# Swap by swap: a minibinder for a CENP-V/GFA domain

The target is a CENP-V/GFA domain-containing protein from Gammaproteobacteria.

Target sequence: MQTYTGCCLCGQSHFTVDLKSLDVYACHCTLCQKWSGGIAMYLEASGHPMMDPDAPEAAFYASSSRSERYFCSGCGSPLWFKLTDPLRYFIPWTLLELSEYDRRRLILAAEIYTETQPTFCGLTGQYARLSGKEVDALDITH

Starting binder: GEKVEVDLSDFTEEEKREILAYFRSEKGHDENRKAYKAAKAAGDKDLAYYLKRLFWAAVELMQ

Predicted complex (target, then binder):
């Protein structure tokens, strides 16, 4: 577990967060695609991101009874995806200020919700590929 | 927002533990931000500085 800082595109929403690991999950579900405009790539946090007190209040959208999607109220950048039961936080990896050493240690651990992956795009390389049903059964993003 | 430099020797070991646990909780984080904004709106510079300093102490403790 290590602590990182990050910010949104416009620089107003600064935060500090502990990450469980540098394992990246690429999500192909339709909600994540709509929200990200492409493949959503997350790191899992150990707890709630700590927003700079001077940062604006993050806006959010309750995308299901168990999920909320937080974004910068100034520029709209996705900040974190929150599951409410059990409580879990997922951060787009690109928001984080990573050292060159940490950046090289990022790994893509799995592609998930692959049943809704569009046929025109994919990732180079060979990764575990899991359906939403398999993800739920294995609980692999905790 | 401006970072506030914090000297952690100003806190006991128990205070450090309490600060870190408080800011890692969603409730504690939200309460601190609400109190900070209220202090700024009221022009209470001392309270605003104190609350901001607590946040930066938590960040330092996470390092």
């Amino acid at each position: 577990m290590q602590t990182y800082t990050g910010c949104c595109l416009c620089g107003q929403s600064h935060f500090t967060v502990d990450l469980k690991s540098l394992d990246v999950y690429a999500c192909h579900c339709t909600l994540c695609q709509k929200w990200s405009g492409g493949i959503a790539m997350y790191l899992e946090a150990s707890g709630h991101p700590m927003m700079d007190p001077d940062a604006p209040e993050a806006a959010f959208y309750a995308s299901s009874s168990r999920s909320e999607r937080y974004f910068c109220s100034g520029c709209g950048s996705p900040l974190w995806f929150k599951l409410t039961d059990p409580l879990r936080y997922f951060i787009p990896w690109t928001l984080l200020e990573l050292s060159e050493y940490d950046r090289r240690r990022l790994i893509l651990a799995a592609e998930i919700y692959t049943e809704t992956q569009p046929t025109f795009c994919g990732l180079t390389g060979q990764y575990a590929r899991l359906s939403g049903k398999e993800v739920d059964a294995l609980d692999i993003t905790h | 927002g401006e970072k506030v430099e914090v000297d952690l020797s100003d806190f006991t070991e128990e205070e450090k533990r309490e600060i870190l646990a408080y800011f890692r909780s969603e409730k504690g984080h939200d309460e601190n931000r609400k109190a900070y904004k209220a202090a700024k709106a009221a022009g209470d510079k001392d309270l605003a500085y104190y609350l901001k300093r607590l946040f930066w102490a938590a960040v330092e403790l996470m390092q």

All structures here are computed, so every effect on binding is a prediction, not a measurement.

## M62->T

What happens when threonine replaces the binder's M62, in helix 3?

Result: The modelled interface holds steady, and the starting design remains the reference, the best so far. Methionine lies against target T3, T16 and M50. The shorter threonine reaches only T3 but keeps the backbone hydrogen bond to it, suggesting that the longer reach is dispensable.

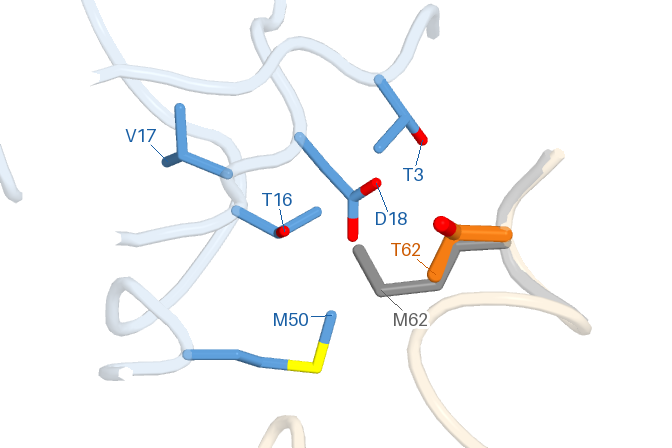
M62->T, with the old side chain gray, the new one orange, and target residues including T3, T16 and M50 blue. Here and below, any dashes link polar atoms that lie close in one sampled model; only those that persist from model to model count as bonds in the text.

## F55->L

How does leucine compare with phenylalanine at binder position 55, in helix 3?

Result: The modelled interface deteriorates sharply. F55 covers target M50, M51, D52 and P53, whereas the variant cannot be placed reliably. Leucine is also hydrophobic, so the ring's broad, flat surface probably matters.

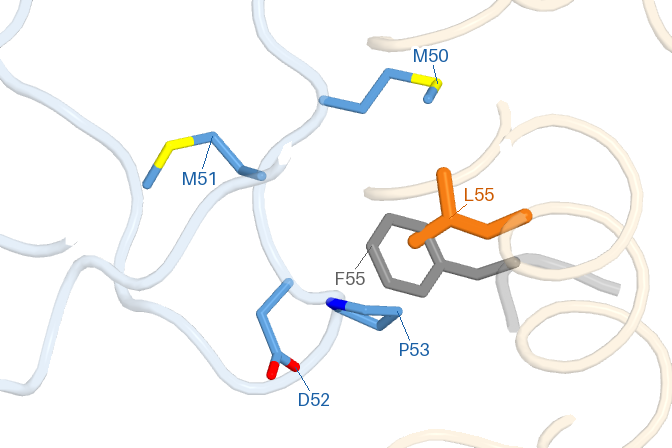
F55->L beside target M50, M51, D52 and P53.

## E26->K + R33->G

What follows from reversing one charge in the binder's helix 2 and removing another?

Result: The modelled interface fares about the same, and neither swap is kept. K26 still touches target H48 but loses glutamate's salt bridge to K82 and hydrogen bond to Y89. Glycine gives up arginine's contacts with target M51, D52, A55 and E57. New hydrogen bonds from the backbone of binder F23, R24 and S25 to target H48 may compensate.

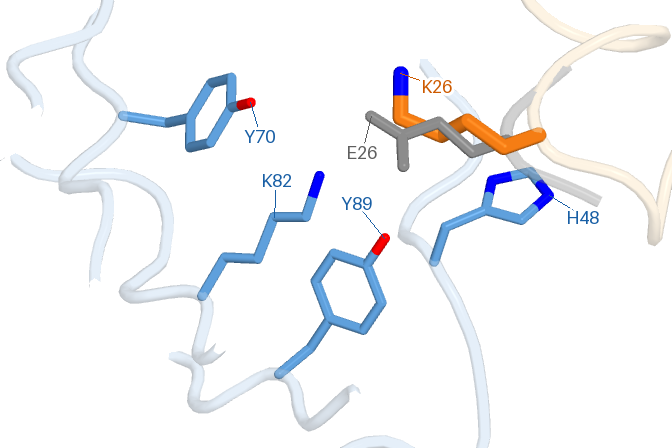
E26->K with target H48, Y70, K82 and Y89.

## G1->I + F55->L

What if the binder's F55->L comes with an isoleucine at the start of the chain?

Result: Again the modelled interface deteriorates badly, leaving no dependable binding pose. G1 only grazes target D52 and D54, and removing the F55 ring is already enough for a loss this large.

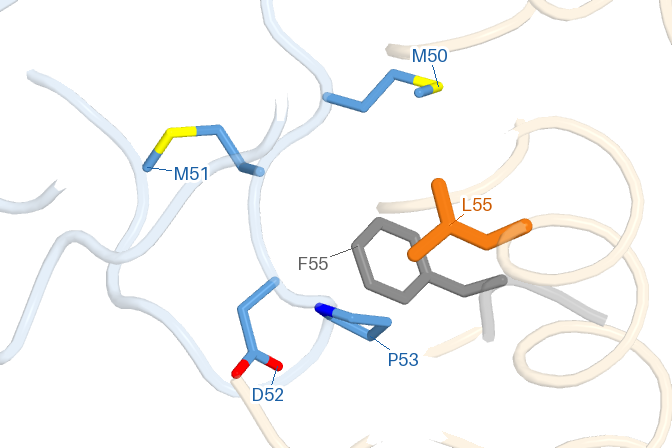
F55->L against target residues M50 through P53.

## K16->Q

What does neutralizing K16, in the binder's helix 1, do?

Result: The modelled interface comes out about even, so the reference stands. Neither side chain contacts the target consistently, and small rearrangements elsewhere appear to cancel out.

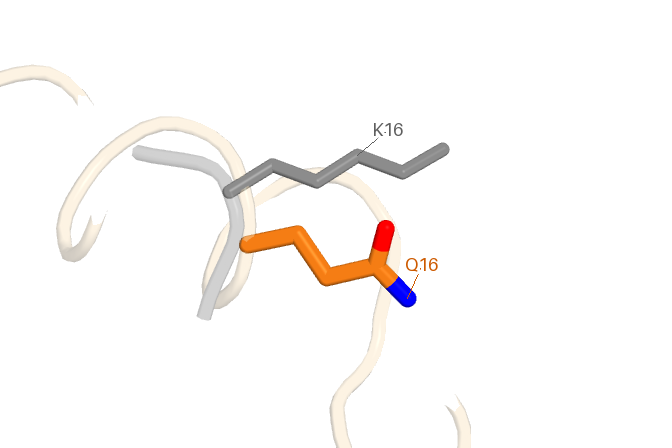
K16->Q, with the old binder laid onto the new pose.

## E2->H

How does histidine fare in place of E2, in the binder's opening loop?

Result: The modelled interface is essentially unchanged, and E2 stays. Both residues merely brush target D54, which may be why the charge matters little.

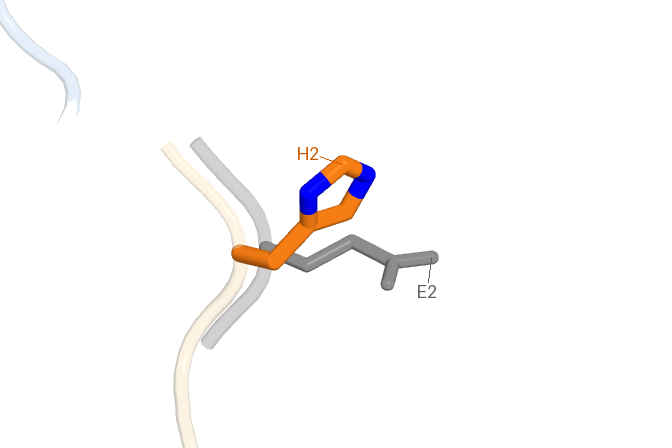
A close-up of E2->H.

## K27->S

What comes of trading K27, in the binder's helix 2, for a small, neutral serine?

Result: The modelled interface improves, making this variant the reference. Neither residue holds on to the target, so local contacts do not explain the gain. Over in helix 3, binder K52 now rests against target P53, and binder W56 against target D52.

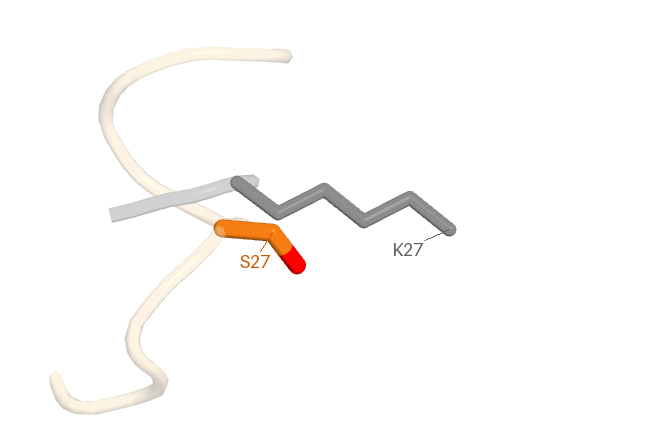
A close-up of K27->S.

## S27->K + H29->F

What if lysine returns to binder position 27 while nearby H29 becomes phenylalanine?

Result: The modelled interface deteriorates greatly, and the binder's placement becomes uncertain. H29 sits against target H48, M50 and M51 and hydrogen-bonds to the M51 backbone. Phenylalanine cannot make that bond, but the variant also undoes a favorable swap, so neither change can be blamed alone.

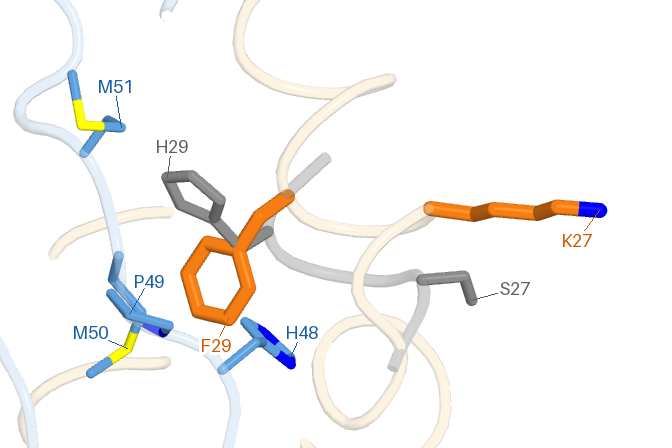
S27->K + H29->F with target H48, P49, M50 and M51.

## Y36->K + F55->N

How do polar side chains compare with these aromatic ones in binder helices 2 and 3?

Result: The modelled interface deteriorates severely, with no trustworthy pose. In the reference, Y36 lies on target P53 and D54 and hydrogen-bonds to D54, while F55 covers the adjoining stretch. Flat rings suit proline and methionine surfaces, so lost packing is a likely cause, though Y36's share is unknown.

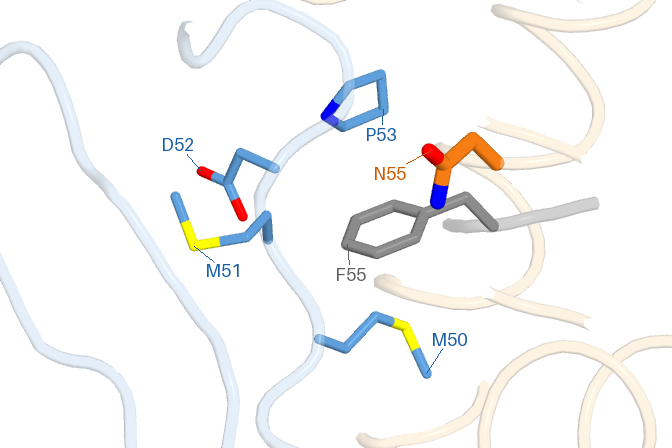
F55->N beside target M50, M51, D52 and P53.

## M62->R

What does a long, positive side chain do at binder position 62?

Result: The modelled interface deteriorates. Arginine keeps the contact with target M50 and forms a salt bridge with D18, but lets go of T3 and T16. Meanwhile, binder R24 loses its own bridge to target D18, so the new pairing seems only to displace an existing one.

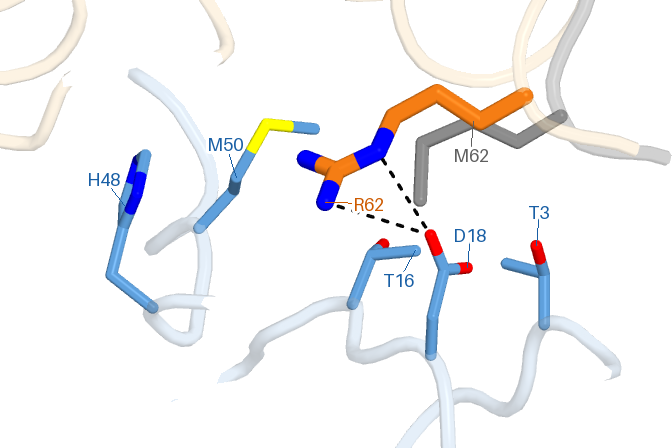
M62->R among target T3, T16, D18, H48 and M50.

## K52->R

How does exchanging one positive residue for another play out in the binder's helix 3?

Result: Here the modelled interface deteriorates. K52 leans on target P53 and forms a salt bridge with D54, while the arginine variant has no reliable pose. Since the charge is preserved, arginine's broader tip may be the poorer fit.

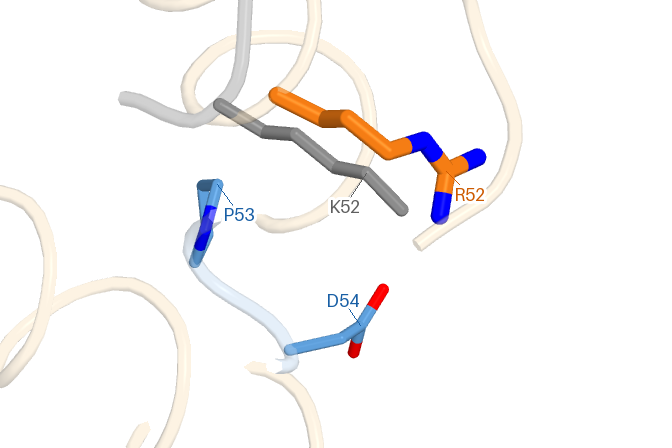
K52->R next to target P53 and D54.

## H29->M

What happens with a flexible methionine at binder position 29?

Result: The modelled interface deteriorates, and the new contacts cannot be assigned with confidence. Methionine lacks the ring that histidine sets against target H48, M50 and M51, which may make for looser packing.

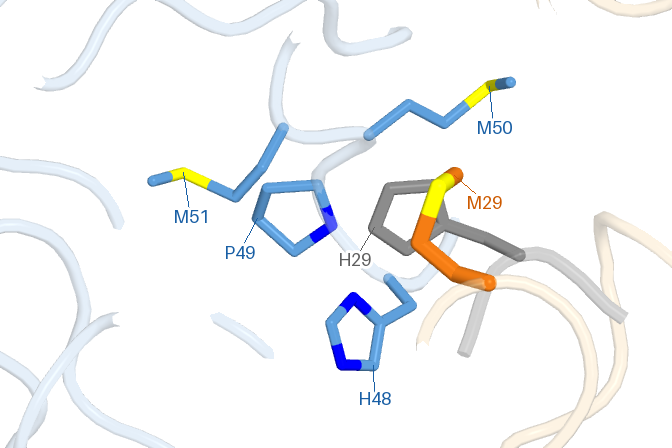
H29->M with target residues H48 through M51.

## A58->L + V59->Y

What is the effect of enlarging two neighbors in the binder's helix 3?

Result: The modelled interface deteriorates steeply, with no convincing placement on the target. A58 just reaches target M50, and V59 sits against target T16. Larger side chains may crowd this surface, but their separate effects are unknown.

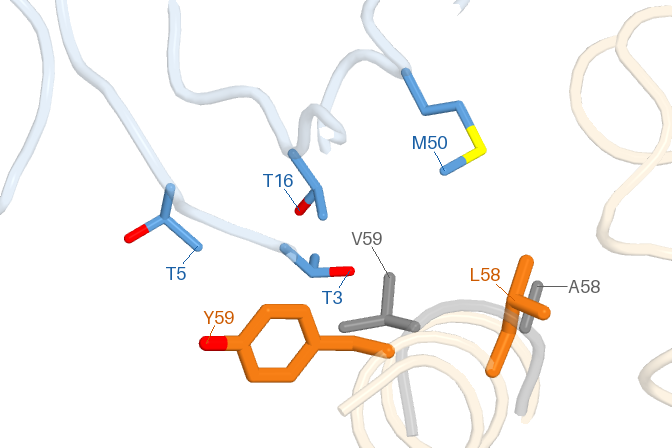
A58->L + V59->Y near target T3, T5, T16 and M50.

## K3->R + D30->K

What about an arginine in the binder's opening loop together with a charge reversal in helix 2?

Result: The modelled interface improves, and both swaps join S27 in the reference. Binder K3, R3 and D30 make no lasting target contact, and K30 lies near target K82, where repulsion would be expected. The backbone of binder R24 gains a hydrogen bond to target H48, but the swapped residues' own contacts leave the gain unexplained.

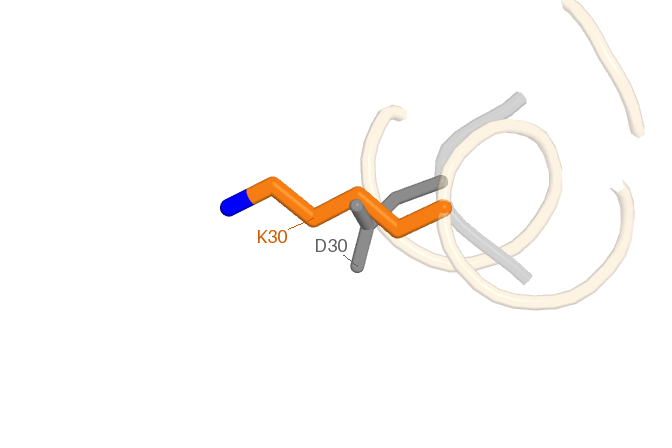
A close-up of D30->K.

## H29->F + R53->Y

How does phenylalanine at binder position 29 fare alongside a tyrosine in helix 3?

Result: This time the modelled interface improves, and both swaps are carried forward. F29 keeps histidine's packing with target H48, M50 and M51. The hydrogen bond to the M51 backbone now comes from binder R33. Neither R53 nor Y53 of the binder engages the target steadily. Credit cannot be divided, but the contrast with S27->K + H29->F shows how much the rest of the sequence matters.

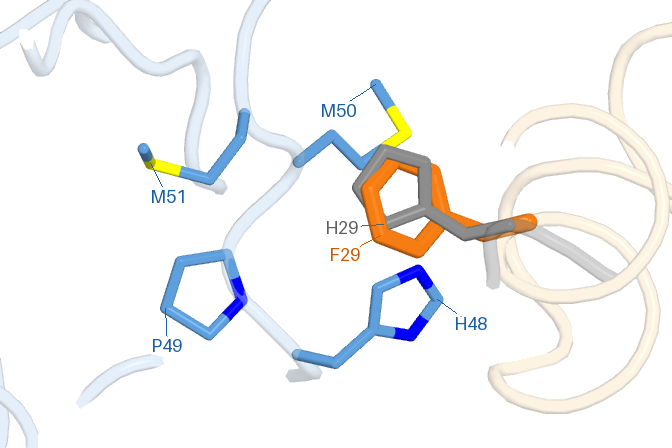
H29->F beside target H48, P49, M50 and M51.

## R24->F + R33->E

What if arginines in binder helices 1 and 2 become phenylalanine and glutamate?

Result: The modelled interface deteriorates drastically. F24 loses the salt bridge to target D18. E33 only skims target P53, giving up the bridge to E57 and hydrogen bonds to the backbone of M51, D52 and A55. This acidic loop probably repels glutamate. The binder also shifts, and its E26 parts from target K82 and Y89.

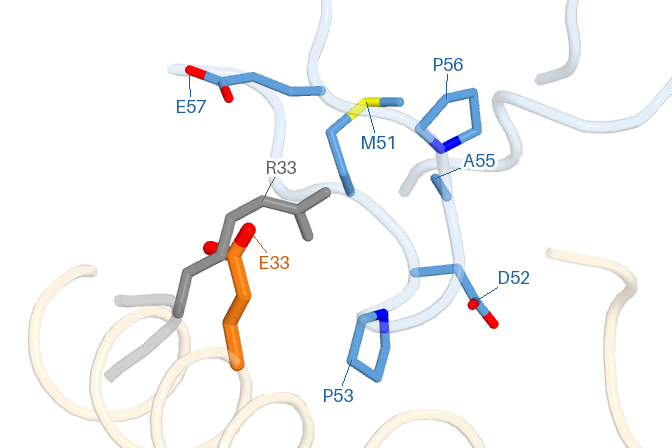
R33->E with target M51, D52, P53, A55, P56 and E57.

## K30->A

What happens when alanine replaces the binder's K30?

Result: The modelled interface deteriorates heavily, leaving the pose uncertain, and K30 stays. Removing a positive charge near target K82 might be expected to help, and earlier references tolerate aspartate here, so the contacts offer no explanation.

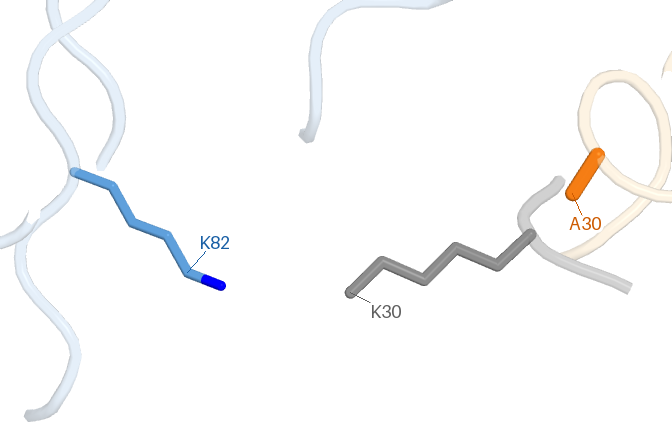
K30->A near target K82.

## What this target wants from a binder

The best design carries K3->R + K27->S + H29->F + D30->K + R53->Y. Its interface is modelled with confidence and improves greatly on the starting one.

Final binder: GERVEVDLSDFTEEEKREILAYFRSESGFKENRKAYKAAKAAGDKDLAYYLKYLFWAAVELMQ

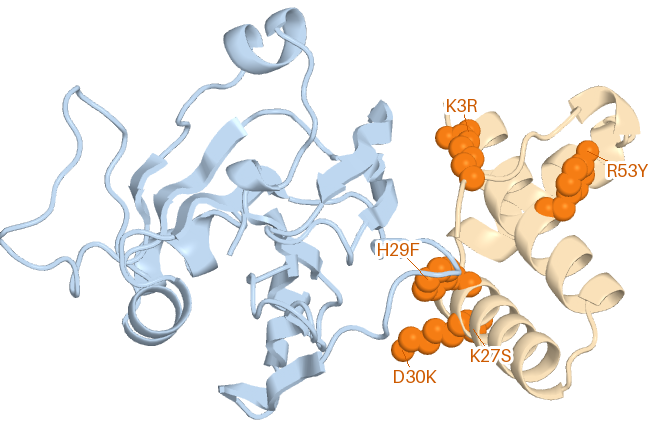
The final complex, with the target pale blue, the binder pale orange, and side chains that differ from the start as orange spheres.

The predictions favor rings laid along the target loop from H48 to E57. Binder F55 has the clearest support, joined by Y36, W56 and a ring at position 29, either histidine or, in a suitable sequence, phenylalanine.

Around these, the favored designs match the target's charges: binder K40 and K52 pair with target D54, binder R33 and K37 with target E57, and binder R24 with target D18. Binder E26 pairs with target K82, although E26->K + R33->G is tolerated in the starting design. At the edge, binder V59 meets target T16, and either methionine or threonine at binder position 62 reaches target T3.

In the binder, the predictions argue against leucine at 55, methionine at 29, arginine at 52 or 62, enlarging 58 and 59 together, and combining R24->F with R33->E. They also prefer serine to lysine at 27 and lysine to alanine at 30, for reasons that direct contacts do not reveal.